Biochemist: The target is the Lactobacillus DNA mismatch repair protein MutT, or possibly one domain of it: MKLGQKMRARIVIYNENINSILLIHRIKNKRDYWVIPGGGAQNSETPCQTAIREINEELQMKFKVNDISYIFDINEKERQKIYFAKTDSIYTPNISGEEAMRSSNNNIYIPTWINITILDKINLQPKEALKKLENFCLERTN

The starting binder is: NEDEEEIERILRQLRVARRQYEFYKRGVEQGKSPYLPVYKQVKKQIFRYRRALRRAIRRYRRRRR

The two are predicted to dock like this:
């Protein structure tokens, strides 16, 4: 058990049909930014279990361990493990669970498919995520 | 009925996309320039859902005979 540190895990969900990844637009406490969906570990979860639980609860998805693969870490501010999954669905998930209960005038949470060609035109946070996503996309095209 | 369920699913997605469209459209009108590329993408998604809806309705009508 690590003192004061909570591990975070996220999934880059890629839709080949529209060349897009699923991102969350957050407007909270004067901040307007985008994040890869995911969250913090509970109990003794592995990072993979954390990513799956958060995405399935938050976005009403049905990912399993075999559907995702690790791609990189993000270490800005806190350590986050980033996973990758593909989908061919054209549908935008609805907000559910705790995030649905928090959506209000002061805490906006919008899941949105974002074409990978415009990732640098939105405020994707942390900034390390943009750099690593761009590198990851370049490597897969070769 | 699978055809009816597909039509309902597309209609729900259209409602969500239209709310997002209005949200980003208002942001663009208020000068939030980073919303512009997102606004354009939500418009494209609405177009895709409308095409999917037309196809789903045609399949539903064919199979009711």
């Amino acid at each position: 058990m690590k003192l004061g540190q909570k591990m975070r895990a996220r999934i880059v969900i890629y839709n080949e049909n529209i060349n897009s990844i699923l991102l969350i637009h957050r407007i909270k406490n004067k901040r307007d930014y985008w994040v890869i969906p995911g969250g913090g570990a509970q109990n003794s979860e592995t990072p993979c279990q954390t990513a799956i639980r958060e995405i399935n609860e938050e976005l009403q998805m049905k990912f399993k361990v075999n559907d995702i693969s690790y791609i990189f870490d993000i270490n800005e501010k806190e350590r986050q493990k980033i996973y990758f999954a593909k989908t061919d669905s054209i549908y935008t998930p609805n907000i559910s669970g705790e995030e649905a209960m928090r959506s209000s005038n002061n805490n906006i949470y919008i899941p949105t498919w974002i074409n990978i060609t415009i990732l640098d035109k939105i405020n994707l946070q942390p900034k390390e995520a943009l750099k690593k996503l761009e590198n990851f996309c370049l490597e897969r095209t070769n | 009925n699978e055809d009816e369920e597909e039509i309902e699913r597309i209609l729900r997605q259209l409602r969500v996309a239209r709310r997002q469209y209005e949200f980003y459209k208002r942001g663009v009108e208020q000068g939030k320039s980073p919303y512009l590329p997102v606004y354009k993408q939500v418009k494209k998604q609405i177009f895709r859902y409308r095409r999917a809806l037309r196809r789903a309705i045609r399949r539903y009508r064919r199979r009711r005979r």

Where do they meet?

Structural biologist: Binder helix 1 runs from the target's Y91 loop to strand residues I110, I27 and H25. Helix 2 meets target D32, W34, the strand around I114, and loop residues I18, I90 and I118. Every structure and outcome here is a computed prediction, untested by experiment.

Biochemist: Our template is the best design so far. What about K25→R with Q41→N?

Structural biologist: K25 has no steady contact; Q41 hydrogen-bonds to the target's N115 backbone and touches I118. Predicted binding is unchanged. R25 stays unengaged, and N41 bonds to the target's W113 backbone instead, apparently an even trade.

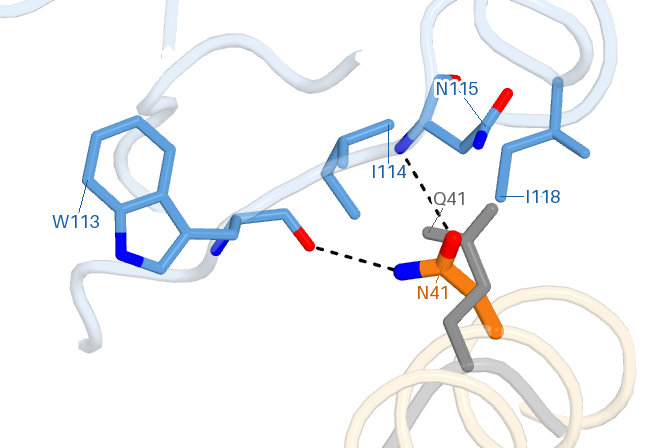
Q41→N beside target W113, N115 and I118, with the old side chain gray, the new orange and target residues blue. These views use one predicted model apiece and draw its polar contacts as dashes; the text follows the consensus of the predictions, so the two can differ.

Biochemist: And P34→K with A52→L?

Structural biologist: P34 grazes target K121 and I122, and A52 grazes I90. Predicted affinity holds level. K34 forms a salt bridge with target D32 and L52 meets I90, but binder Y49 loses its bond to T92, perhaps offsetting them.

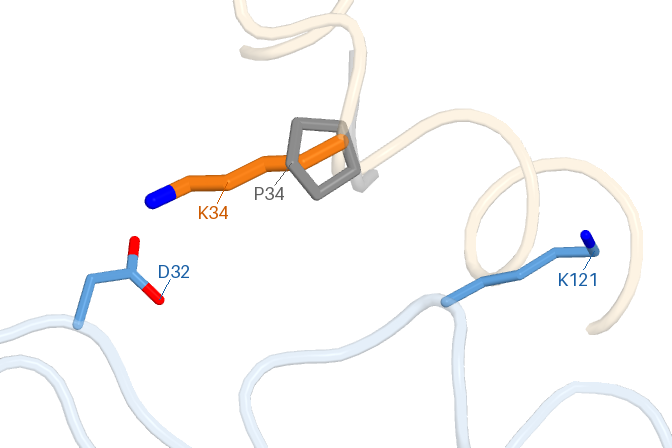
P34→K near target D32 and K121.

Biochemist: Q45→I with R48→Y?

Structural biologist: Q45 bonds to the target's I90 backbone, and R48 rests against I18. Again predicted binding is unchanged. I45 trades that bond for nonpolar contact with target W113, while Y48 spreads across N17, I18 and I90; the changes may cancel.

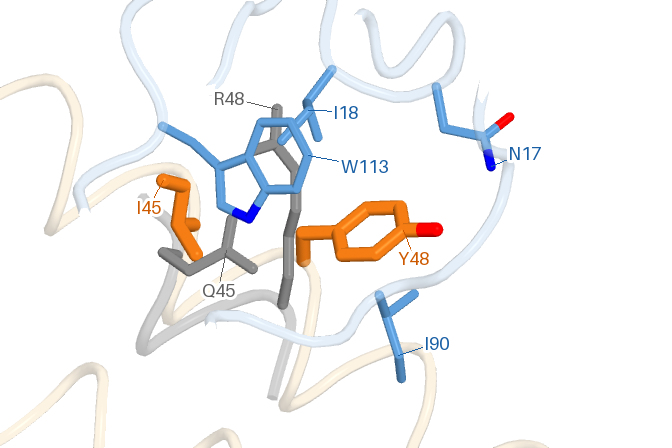
R48→Y and Q45→I among target N17, I18, I90 and W113.

Biochemist: R9→V with P37→M?

Structural biologist: R9 lies against target Y91 and hydrogen-bonds to it; P37 skims I118 and K121. Predicted affinity stays about the same. V9 still touches Y91 and M37 reaches I118, so the arginine's bond may be dispensable.

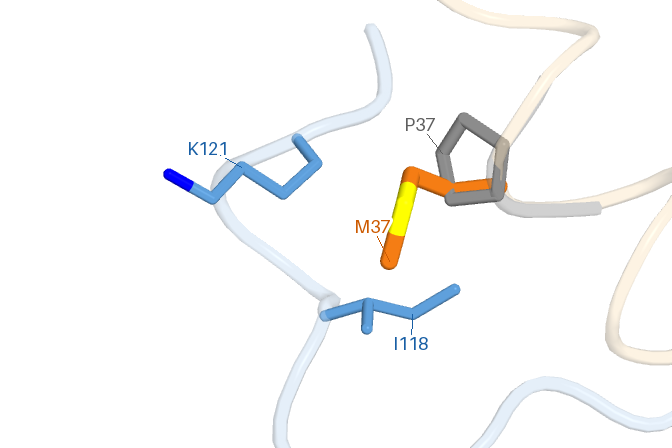
P37→M beside target I118 and K121.

Biochemist: Y35→R with Y49→G?

Structural biologist: Y35 sits against target H25 and bonds to D32. Y49 covers I90 and Y91 and bonds to that loop's backbone. This pair is predicted to destabilize the complex greatly. R35 forms a salt bridge with D32, but G49 holds nothing. Losing the rings probably costs packing, and glycine may loosen the helix.

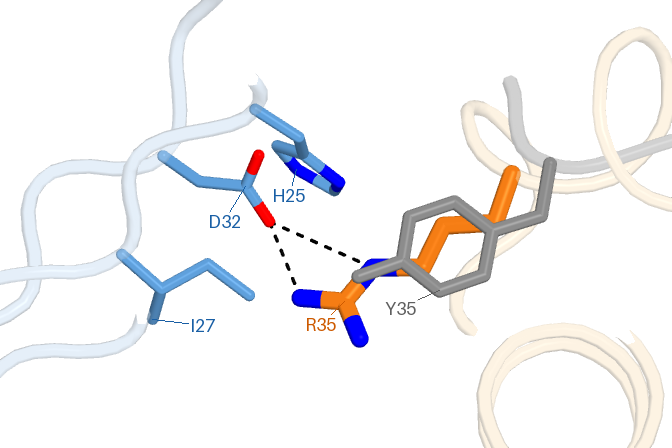
Y35→R near target H25, I27 and D32.

Biochemist: Y24→R with R48→Y?

Structural biologist: Y24 bonds to target H25 and touches W34; R48 touches I18. The design is predicted to bind more weakly. Those contacts survive, and R24 adds a bond to target T112, so the contacts don't explain it. Possibly a ring suits H25 and W34 better than a charge.

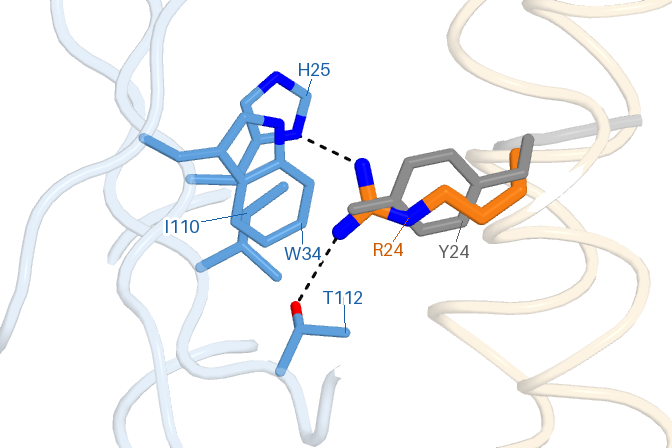
Y24→R among target H25, W34, I110 and T112.

Biochemist: Q20→V with Q41→T?

Structural biologist: Q20 touches target I110 and bonds to the P111 backbone, while Q41 bonds to N115. Predicted binding is essentially unchanged. V20 keeps I110 and T41 only brushes W113 and I118, so neither hydrogen bond seems essential here.

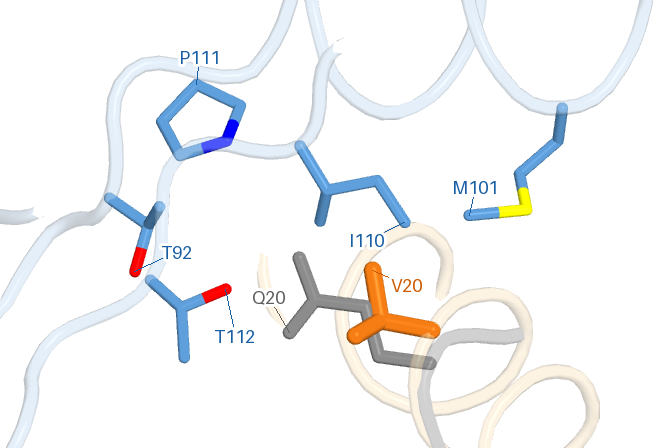
Q20→V near target I110, P111 and T112.

Biochemist: What about Q41→N with R48→Y?

Structural biologist: Q41 holds target N115 and I118, and R48 holds I18. Predicted binding is improved, making this the template. N41 bonds to the target backbone at W113 and N115, Y48 spans I18 and I90, and binder Q45 switches to W113, although Y49 loses its backbone bonds. The shorter amide may fit the strand better. Neither mutation brought a gain with earlier partners, so the combination may matter.

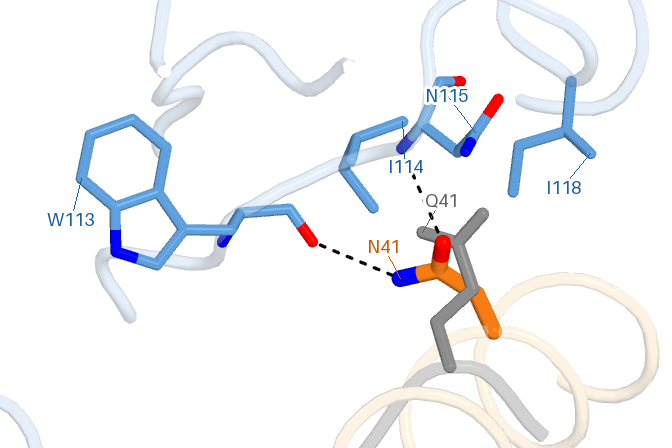
Q41→N along target W113, I114, N115 and I118.

Biochemist: V38→A, Q45→L and Y49→K?

Structural biologist: V38 nestles against target W34 and I114, Q45 bonds to the W113 backbone, and Y49 covers I90. Predicted affinity falls sharply. The binder has no reliable placement, so new contacts can't be read. Stripping hydrophobic packing and a hydrogen bond together plausibly unseats helix 2.

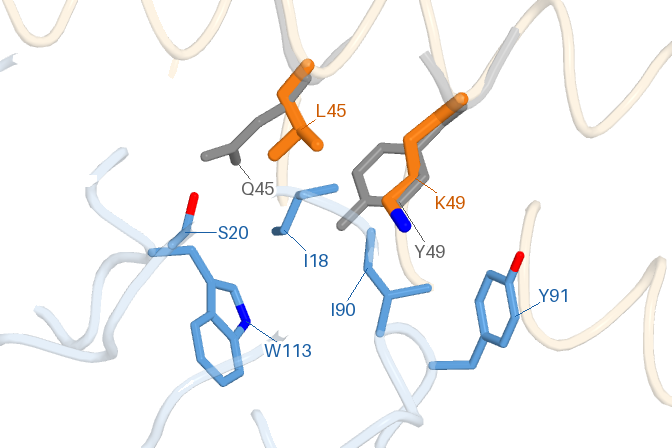
Q45→L and Y49→K, laid onto the earlier design's pose, near target I90, Y91 and W113.

Biochemist: R12→E with A52→L?

Structural biologist: Neither old residue steadily touches the target. The pair is predicted to strengthen binding and joins the template. E12 merely brushes target N94, and L52 brushes I90, which explains little. Glutamate might ease charge repulsion within this arginine-rich binder.

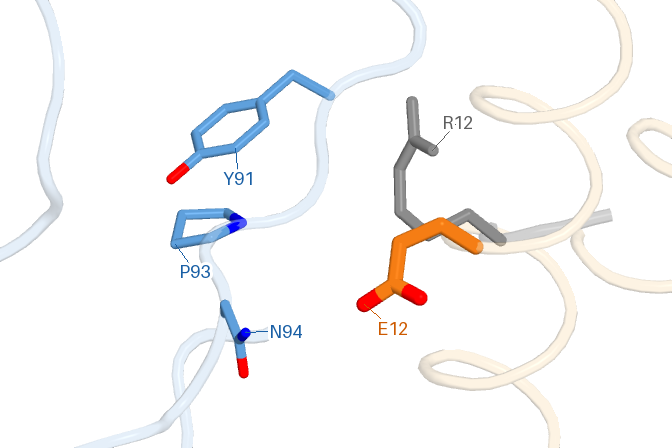
R12→E near target Y91, P93 and N94.

Biochemist: I10→L, V42→L and Y48→N?

Structural biologist: I10 touches target I90, V42 grazes T112, and Y48 rests on I18. Predicted binding is reduced. L42 still only grazes T112, while L10 and N48 lose their partners, suggesting that covering these target isoleucines matters.

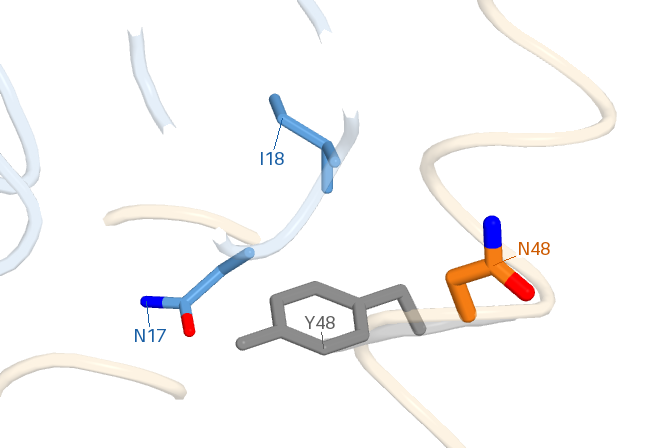
Y48→N beside target N17 and I18.

Biochemist: R9→E with P37→S?

Structural biologist: R9 now just skims target I90, and P37 touches K121. Predicted affinity doesn't shift appreciably. E9 skims target S89 and S37 keeps K121, so both positions seem tolerant.

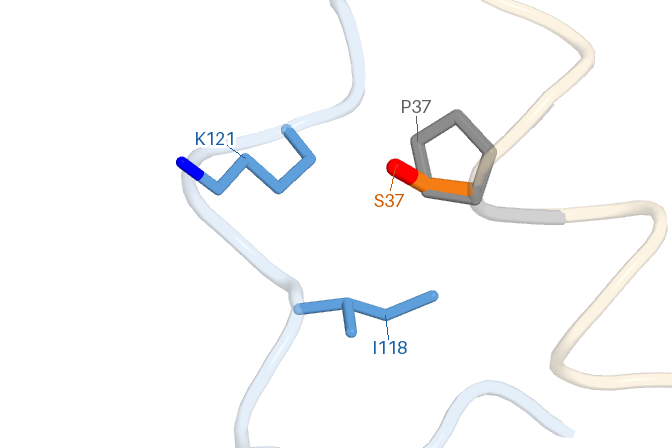
P37→S beside target I118 and K121.

Biochemist: R9→Y, P34→Q and N41→M?

Structural biologist: R9 and P34 lightly touch target I90 and K121 respectively; N41 bonds to the W113 and N115 backbone. These are predicted to weaken binding. Y9 and Q34 remain marginal. M41 lies along the strand but cannot replace the amide's bonds, a possible cause.

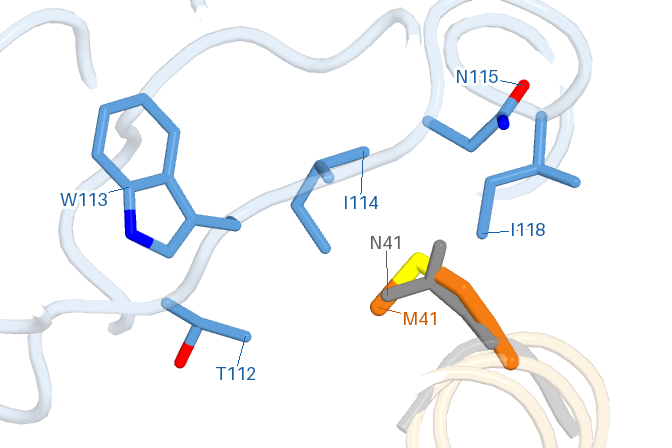
N41→M along target W113, I114, N115 and I118.

Biochemist: Y35→S, P37→V and K44→G?

Structural biologist: Y35 engages target H25 and D32, P37 touches K121, and K44 has no steady partner. Predicted affinity falls. V37 adds target I118, but S35 loses contact and G44 makes none. The missing ring or a floppier helix could be responsible.

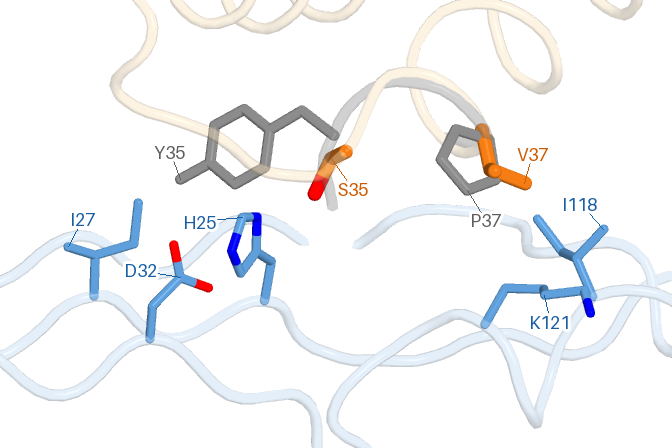
P37→V and Y35→S near target H25, D32, I118 and K121.

Biochemist: Q20→A, P37→F and V38→A?

Structural biologist: Q20 holds target I110 and P111, P37 touches K121, and V38 contacts W34 and I114. The design is predicted to bind more weakly. F37 keeps K121, but A20 disengages and A38 loses I114. Alanine is probably too small for these hydrophobic surfaces.

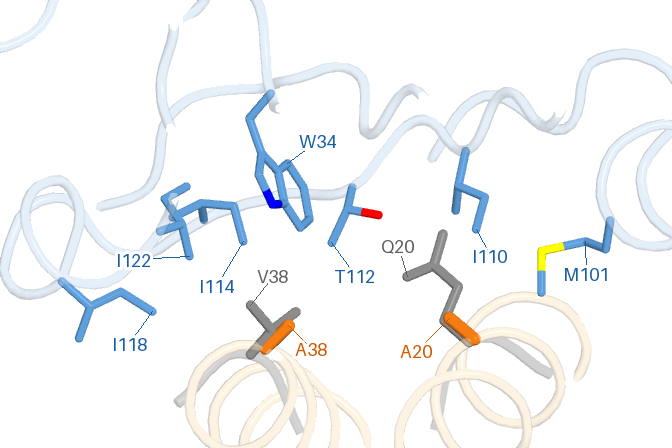
V38→A and Q20→A near target W34, I110 and I114.

Biochemist: R9→F, P34→K and Q45→N?

Structural biologist: R9 grazes target I90, P34 grazes K121, and Q45 bonds to the W113 backbone. Together they are predicted to stabilize the complex, and are kept. F9 covers target I90 and Y91, K34 forms a salt bridge with D32, and N45 retains the bond, though binder I10 loses I90. Aromatic packing and charge pairing may both help, but neither is isolated.

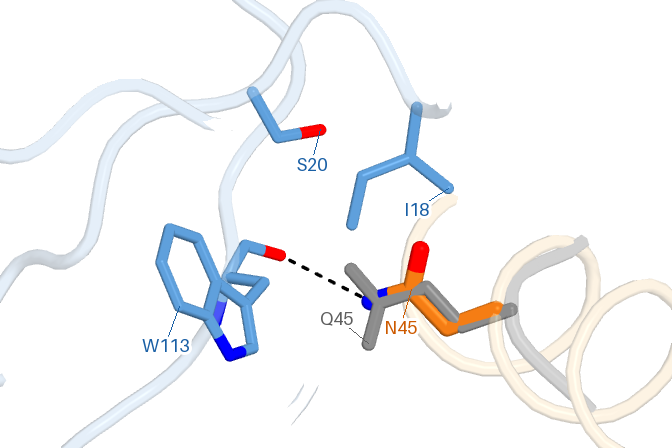
Q45→N near target I18, S20 and W113.

Biochemist: Which design is best overall?

Structural biologist: That last one, carrying R9→F, R12→E, P34→K, Q41→N, Q45→N, R48→Y and A52→L. It is predicted to bind far more tightly than the start, with a confidently modelled interface: NEDEEEIEFILEQLRVARRQYEFYKRGVEQGKSKYLPVYKNVKKNIFYYRRLLRRAIRRYRRRRR

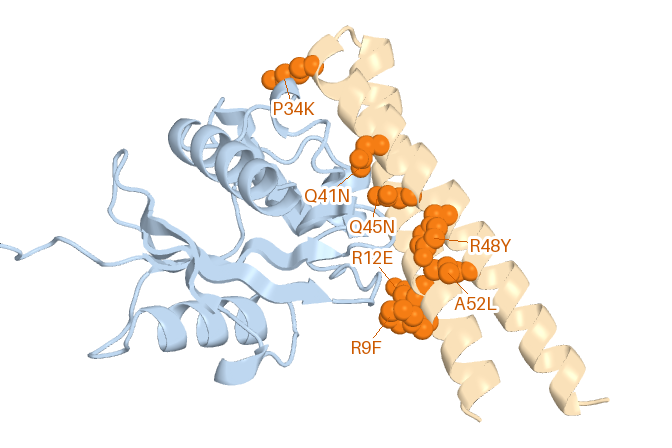
The final complex, target pale blue and binder pale orange, with side chains that differ from the start as orange spheres.

Biochemist: So what does this target want?

Structural biologist: The predictions favor hydrophobic cover for target I18, I90 and Y91, from binder F9, Y48, Y49 and L52. They favor tyrosines at binder 24 and 35 against target H25, V38 against W34, and more than alanine at 20 beside I110. Short amides at 41 and 45 suit the target backbone around W113, and K34 complements D32. Binder F23 against target I110 and R19 paired with E98 also contribute contacts, but were never varied.

Since mutations came in groups, individual credit is uncertain. Still, the predictions argue against replacing the interface tyrosines, shrinking V38, putting methionine at 41 or introducing helical glycines. Both of the largest predicted losses involve removing Y49.